The target was a putative peptidoglycan-binding domain-containing protein from Leptolyngbyales.

Target sequence: MPYTLSQLKEVLDGLGYNLGPDGLNGNSSNALDAFTQAAIQELQAYYQLPVSGKLDTTTDDLVKKLVRNIQYNLNIVIDAKLPVNEFYGPRTVQAVKAFQRTYGLPVTGIAGLTIRQKLCEEAKKRAIAPTYLERLTVAVDTTSPHHPQHSDEITRSWVSSSSA

Starting minibinder sequence: SKEEEKEEIKEEFEELLEKLKEEYKELEENGETGLDEDDVVFYIHYLFVRIARAGIDTKGIDDVVIAVLAFLKNNFPDIYKMTIELLKQ

The two are predicted to dock like this:
Amino acid sequence: MPYTLSQLKEVLDGLGYNLGPDGLNGNSSNALDAFTQAAIQELQAYYQLPVSGKLDTTTDDLVKKLVRNIQYNLNIVIDAKLPVNEFYGPRTVQAVKAFQRTYGLPVTGIAGLTIRQKLCEEAKKRAIAPTYLERLTVAVDTTSPHHPQHSDEITRSWVSSSSA
Amino acid sequence: SKEEEKEEIKEEFEELLEKLKEEYKELEENGETGLDEDDVVFYIHYLFVRIARAGIDTKGIDDVVIAVLAFLKNNFPDIYKMTIELLKQ
């Protein structure tokens, strides 16, 4: 389900985009206004999408992925226990504030680009069980059919060209 | 409890395996899939962090975790590569 414009505005505000002088409070209706259009264009330009200013399918998918990525990383870094969905709601706001507080950052609840980069970096530092992973990959290799490298490369190429 | 968390993680891997099977079938039949590769990679990372954080004895979930990874290696090799690379960091 694509975002409604009202839902998109809530997410854009959480991502730190300018929705006008009063932010989301003055711009929460389900209408595409000039501030929201400019925010969409800014996001599209940054992520190298066509700068249409519209919530097209590609833009909708990207924004949802950004929100889910934030939620995954908050769960990893601060054990936020968030539902991983496409909505930047009060629980996500509070988790971002907790992350910001933990790292001595301004406590805004806004996951702007710098915050998202820091969150991603911190998520990558979280320890897993490296001996467990090694044991699993050995088991996978011994239970998988023997794959000639050429055959595996052909399979990968075919999957990539069929795109999702 | 640790046993409840372990059973929950097992169920999440089982559900992931079934989802991957469904998406591969769609890919074979229709030439396309609704699967987001990054979501799968991040979800598996989160499940591994939960295992490590909770100090769970993995006996009883190894089989489904191996089944997920083997299915990825055979049928979604780009996802498998990305997953292993992320988990090794």

All structures and binding effects described here were computed rather than measured.

Predicted binding after the substitution of binder Tyr43 to His remained comparable to that of the starting design, which stayed the reference. Both rings packed against the target's Tyr72 from the binder's second helix, although the pose shifted. The smaller imidazole appeared to be an adequate stand-in for the phenol.

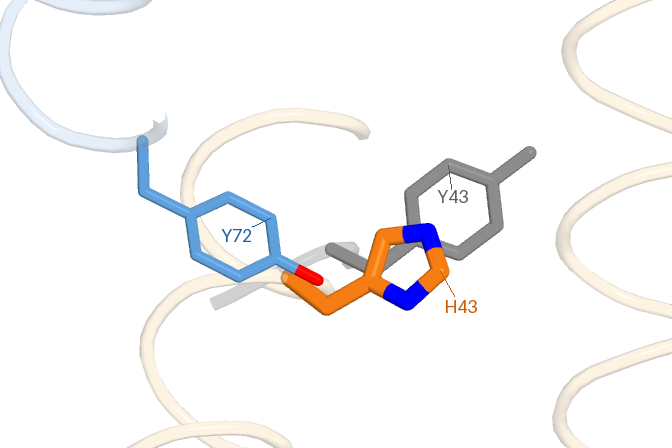
Tyr43 to His beside target Tyr72, with the old side chain in gray, the new one in orange and the target in blue. These views use one predicted model apiece and draw its polar contacts as dashes; the text goes by what most predictions agree on, which may be fewer bonds.

The change of Phe42 to Gly, also in the second helix, seemed to hurt predicted binding and was dropped. Phenylalanine had lain against target Asn69 and Tyr72, whereas glycine only grazed Tyr72 and Ile76. The pose shifted, and binder His45 gained a hydrogen bond to the backbone of target Arg126. That bond evidently did not make up for removing the side chain, perhaps partly because glycine also destabilizes helices.

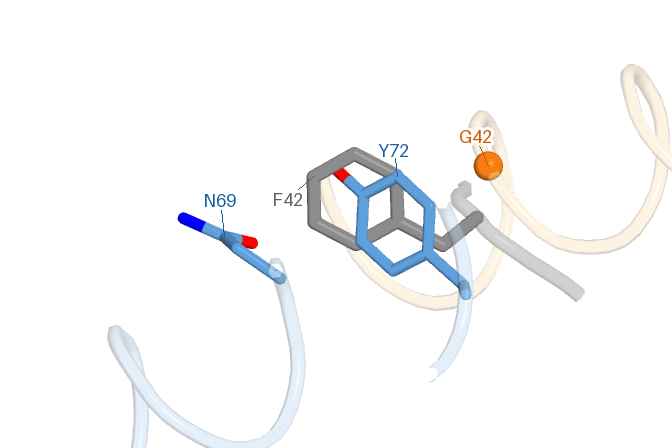
Phe42 to Gly, with target Asn69 and Tyr72.

Asp78 to Ser, set against the reference, was computed to be equivalent and was not retained. Neither residue made a lasting contact with the target from this site in the fourth helix. Despite a shift in pose, the negative charge seemed dispensable.

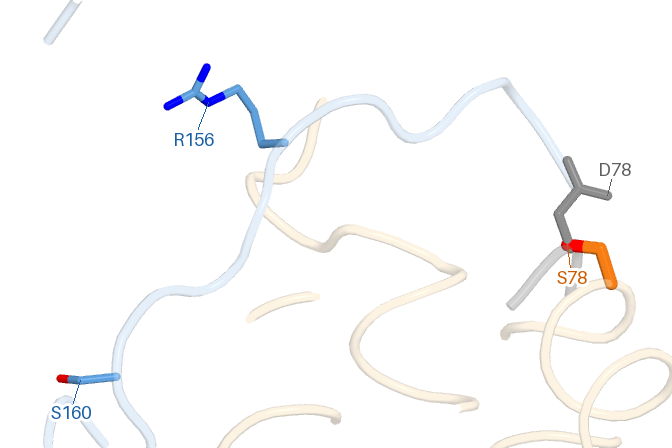
Asp78 to Ser, with target Arg156 and Ser160.

Modelled binding after binder Lys81 to Arg remained about the same, and the reference stood. This substitution in the fourth helix preserved the positive charge and moved the pose, but arginine found no steady partner on the target, just as lysine had found none.

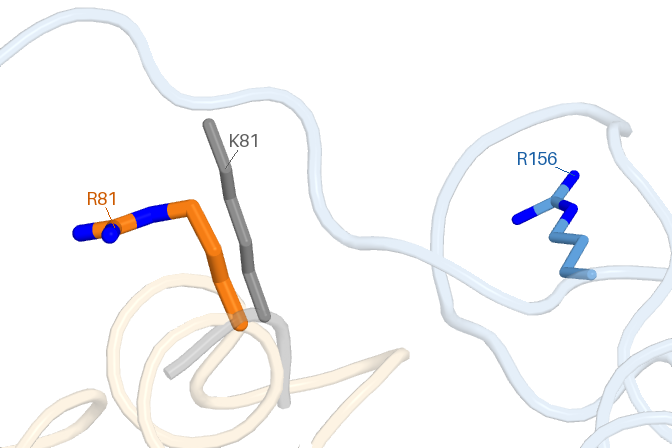
Binder Lys81 to Arg, with target Arg156.

The Phe42 to Asn substitution seemed to help predicted binding, and this variant became the reference. Asparagine gave up the packing on target Asn69 but kept that on Tyr72. In the shifted pose, binder Glu37 reached target Trp158, and binder His45 bonded to the backbone of target Arg126. The same hydrogen bond had appeared with glycine, so it could not explain the gain alone. A plausible reading was that a compact side chain let the helix settle differently while still supporting Tyr72.

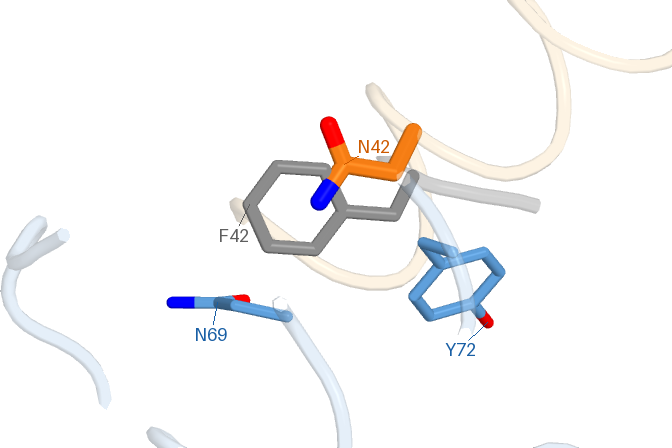
Phe42 to Asn, with target Asn69 and Tyr72.

Tyr46 to Leu, compared with the new reference, gave weaker predicted binding and was discarded. The tyrosine, in the second helix, had covered target Asn75 and Ile76. Leucine touched target Asn75 and Lys81 instead, and the binder adopted a different pose. The broad ring may have been needed to hold the helix over the nonpolar Ile76.

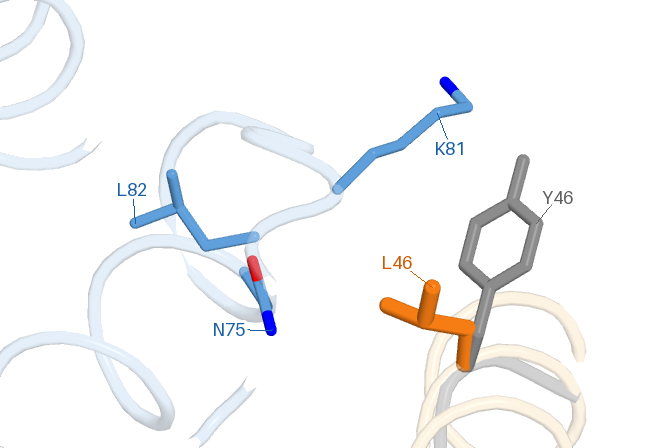
Tyr46 to Leu, with the old binder laid onto the new pose and target Asn75, Lys81 and Leu82 drawn.

Predicted binding after Phe48 to Leu improved, and the substitution was carried forward. From the second helix, phenylalanine had reached target Ile128, Tyr132 and Leu136, while leucine met only Ile128. Binder Ile66 also lost its contact with target Leu136. These losses did not account for the improvement, though a smaller, still hydrophobic side chain may have fitted the space more easily.

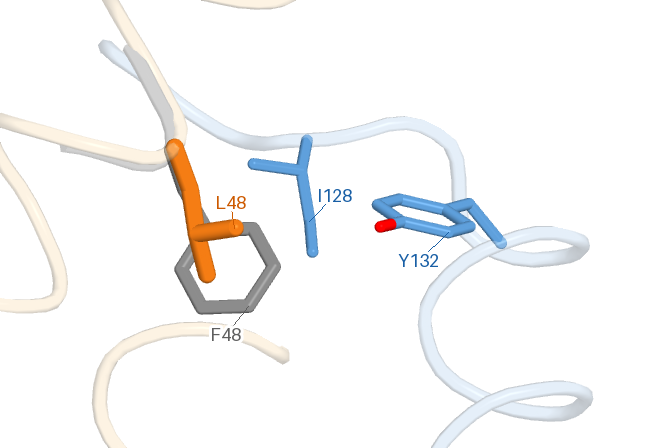
Phe48 to Leu, with the old binder laid onto the new pose and target Ile128 and Tyr132 drawn.

The Tyr43 to His change, now made alongside Asn42 and Leu48, seemed to strengthen modelled binding and entered the reference. Histidine packed on target Tyr72 as tyrosine had, so the contacts offered no explanation. Since the same substitution had been neutral in the starting design, its value apparently depended on one or both of the intervening changes.

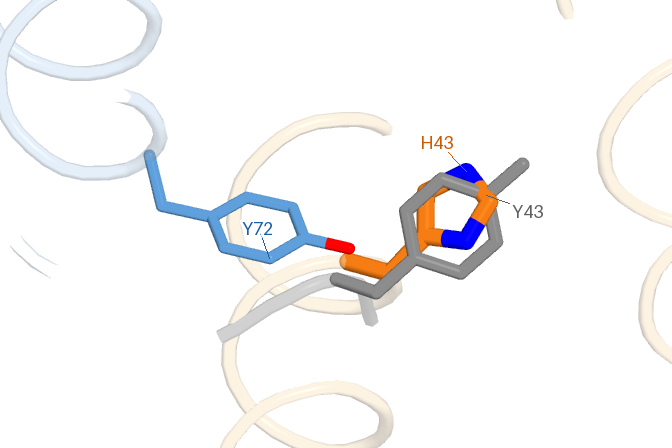
Tyr43 to His in the binder carrying Asn42 and Leu48, with target Tyr72.

Leu69 to Val, in the binder's third helix, was predicted to be weaker than the reference and was set aside. Valine still touched target Leu136 and Val140, but binder Tyr80 lost its hold on Val140, while binder Ile66 picked up target Trp158. The shorter, beta-branched side chain, which is also less suited to a helix, probably filled this hydrophobic patch less well.

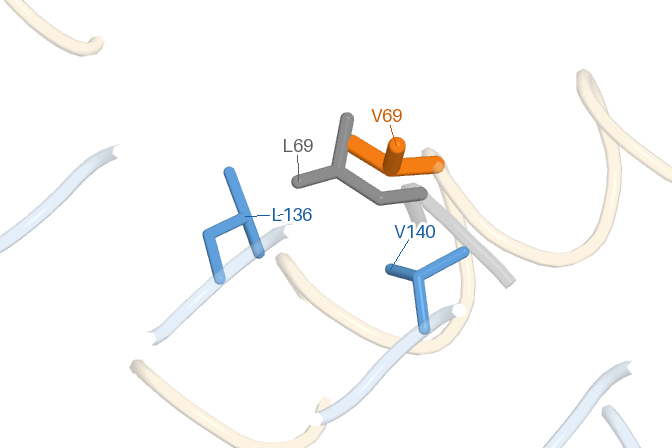
Leu69 to Val, with target Leu136 and Val140.

Computed binding after Leu87 to Ala deteriorated sharply, so leucine stayed. It had rested on target Ile128 and Leu133 from the fourth helix, whereas alanine met Pro130 and Leu133 in a shifted pose. Binder Leu48, Ala52 and Ile66 gained contacts with target Tyr132, Ile128 and Leu136, respectively. However, binder His45 and Val49 both let go of target Arg126, and binder Arg53 no longer packed on target Asp79. Leu87 thus appeared to be an anchor that also kept the second helix in place.

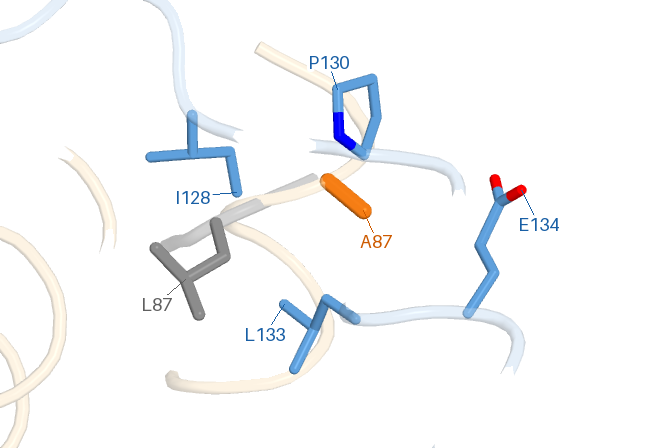
Leu87 to Ala, with target Ile128, Pro130, Leu133 and Glu134.

The Leu48 to Ser change seemed to weaken predicted binding and was not kept. Serine touched target Leu133 instead of Ile128, and the pose moved. Binder Val49, Asp62 and Ile66 gained packing on target Ile128, Tyr132 and Leu136, respectively, but Ile66 left target Ala139 and binder Lys88 left target Leu133. Together with the phenylalanine result, this suggested that a medium-sized hydrophobic residue suited the site better than either a large ring or a small hydroxyl-bearing one.

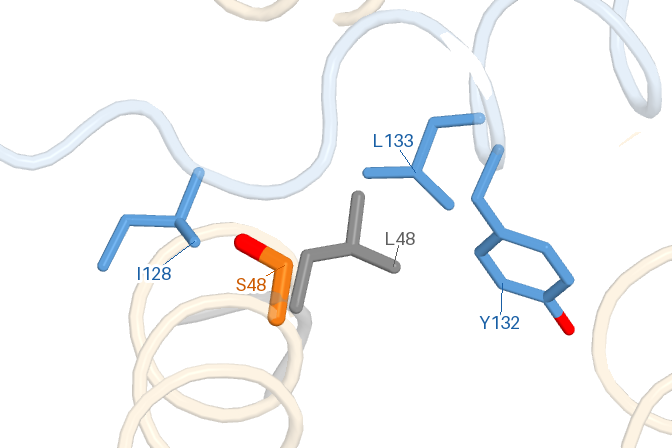
Leu48 to Ser, with target Ile128, Tyr132 and Leu133.

Asp62 to Gln, relative to the reference, was weaker in the predictions and was rejected. The aspartate, in the third helix, had formed a hydrogen bond with target Tyr132 and a salt bridge with target Arg135. The longer, neutral glutamine made neither and merely brushed Tyr132, which probably explained the decline.

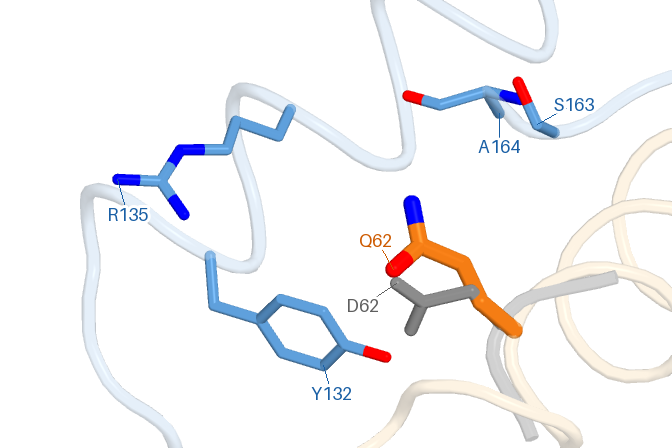
Asp62 to Gln, with target Tyr132, Arg135, Ser163 and Ala164.

Predicted binding after Val49 to Glu deteriorated greatly, and valine was retained. Both residues packed against target Arg126 from the second helix, but glutamate formed no salt bridge with it. The contacts alone did not explain so large a loss. One possibility was that the carboxylate was stripped of water without finding a compensating partner.

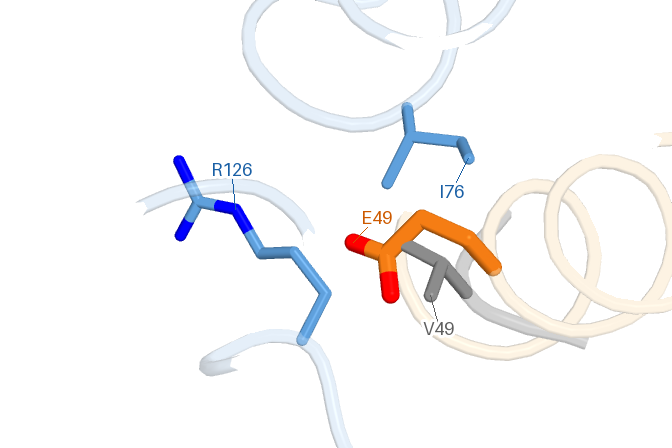
Val49 to Glu, with target Ile76 and Arg126.

The Glu5 to Trp change, in the first helix, seemed to hurt modelled binding and was abandoned. Glutamate had only skimmed target Lys81, and tryptophan made no stable contact at all. The cause was unclear, although a weak attraction to the lysine may have been lost.

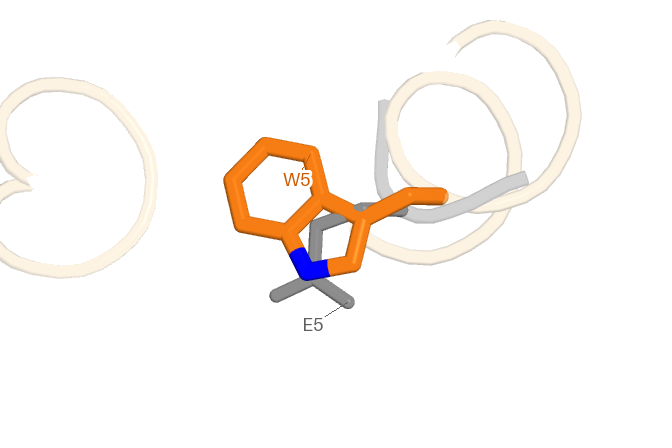
Glu5 to Trp, with the old binder laid onto the new pose and no target residue near enough to be drawn.

Asn74 to Glu, set against the reference, was equivalent in predicted binding and was not adopted. Asparagine, in the third helix, had made glancing contact with target Ser144 and His146, while glutamate lay against Pro145. Exchanging one contact for another along this target loop appeared to matter little.

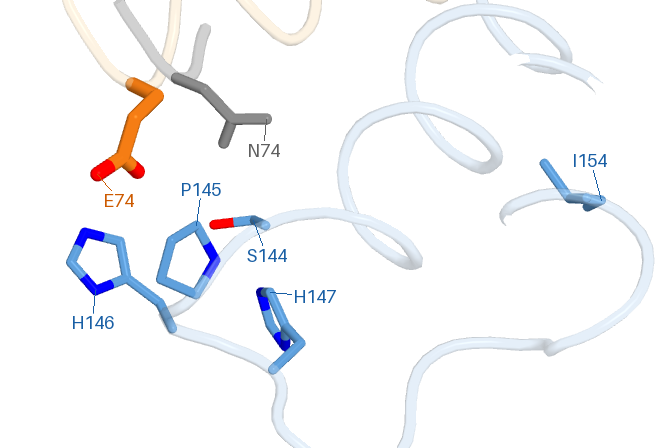
Asn74 to Glu, with target Ser144, Pro145, His146, His147 and Ile154.

The best design therefore carried Phe42 to Asn, Tyr43 to His and Phe48 to Leu. It was predicted to bind far better than the starting design, with a confidently modelled interface in which binder Asn42 also formed a hydrogen bond to target Asn69.

Final sequence: SKEEEKEEIKEEFEELLEKLKEEYKELEENGETGLDEDDVVNHIHYLLVRIARAGIDTKGIDDVVIAVLAFLKNNFPDIYKMTIELLKQ

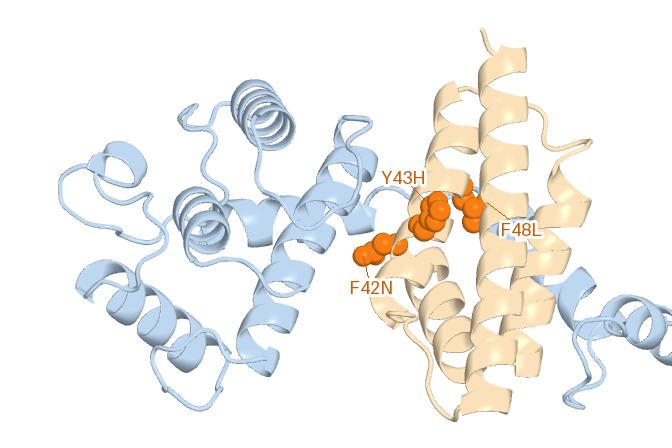
The final complex, with the target in pale blue, the binder in pale orange and the side chains that differ from the start as orange spheres.

Overall, the predictions favored aliphatic side chains of the right size against the target's hydrophobic surface: binder Leu87 and Leu48 at Ile128, with Leu87 also covering Leu133, and binder Leu69 at Leu136 and Val140. Around target Tyr72 they favored a compact, polar Asn42 and, once Asn42 and Leu48 were present, His43, while target Asn75 and Ile76 were better served by the aromatic Tyr46. They also favored an uncharged Val49 against target Arg126 and the carboxylate of Asp62 at target Tyr132 and Arg135. Salt bridges from binder Asp39, Arg53 and Lys73 to target Arg68, Asp79 and Asp141 were present at both start and finish but went untested, and the substitutions at binder positions 74, 78 and 81 made little difference. The changes to avoid, by these predictions, were above all truncating Leu87 or placing an acid at 49, followed by shrinking Leu48 or Leu69, trading Tyr46 for leucine, neutralizing Asp62, and putting glycine at 42 or tryptophan at 5.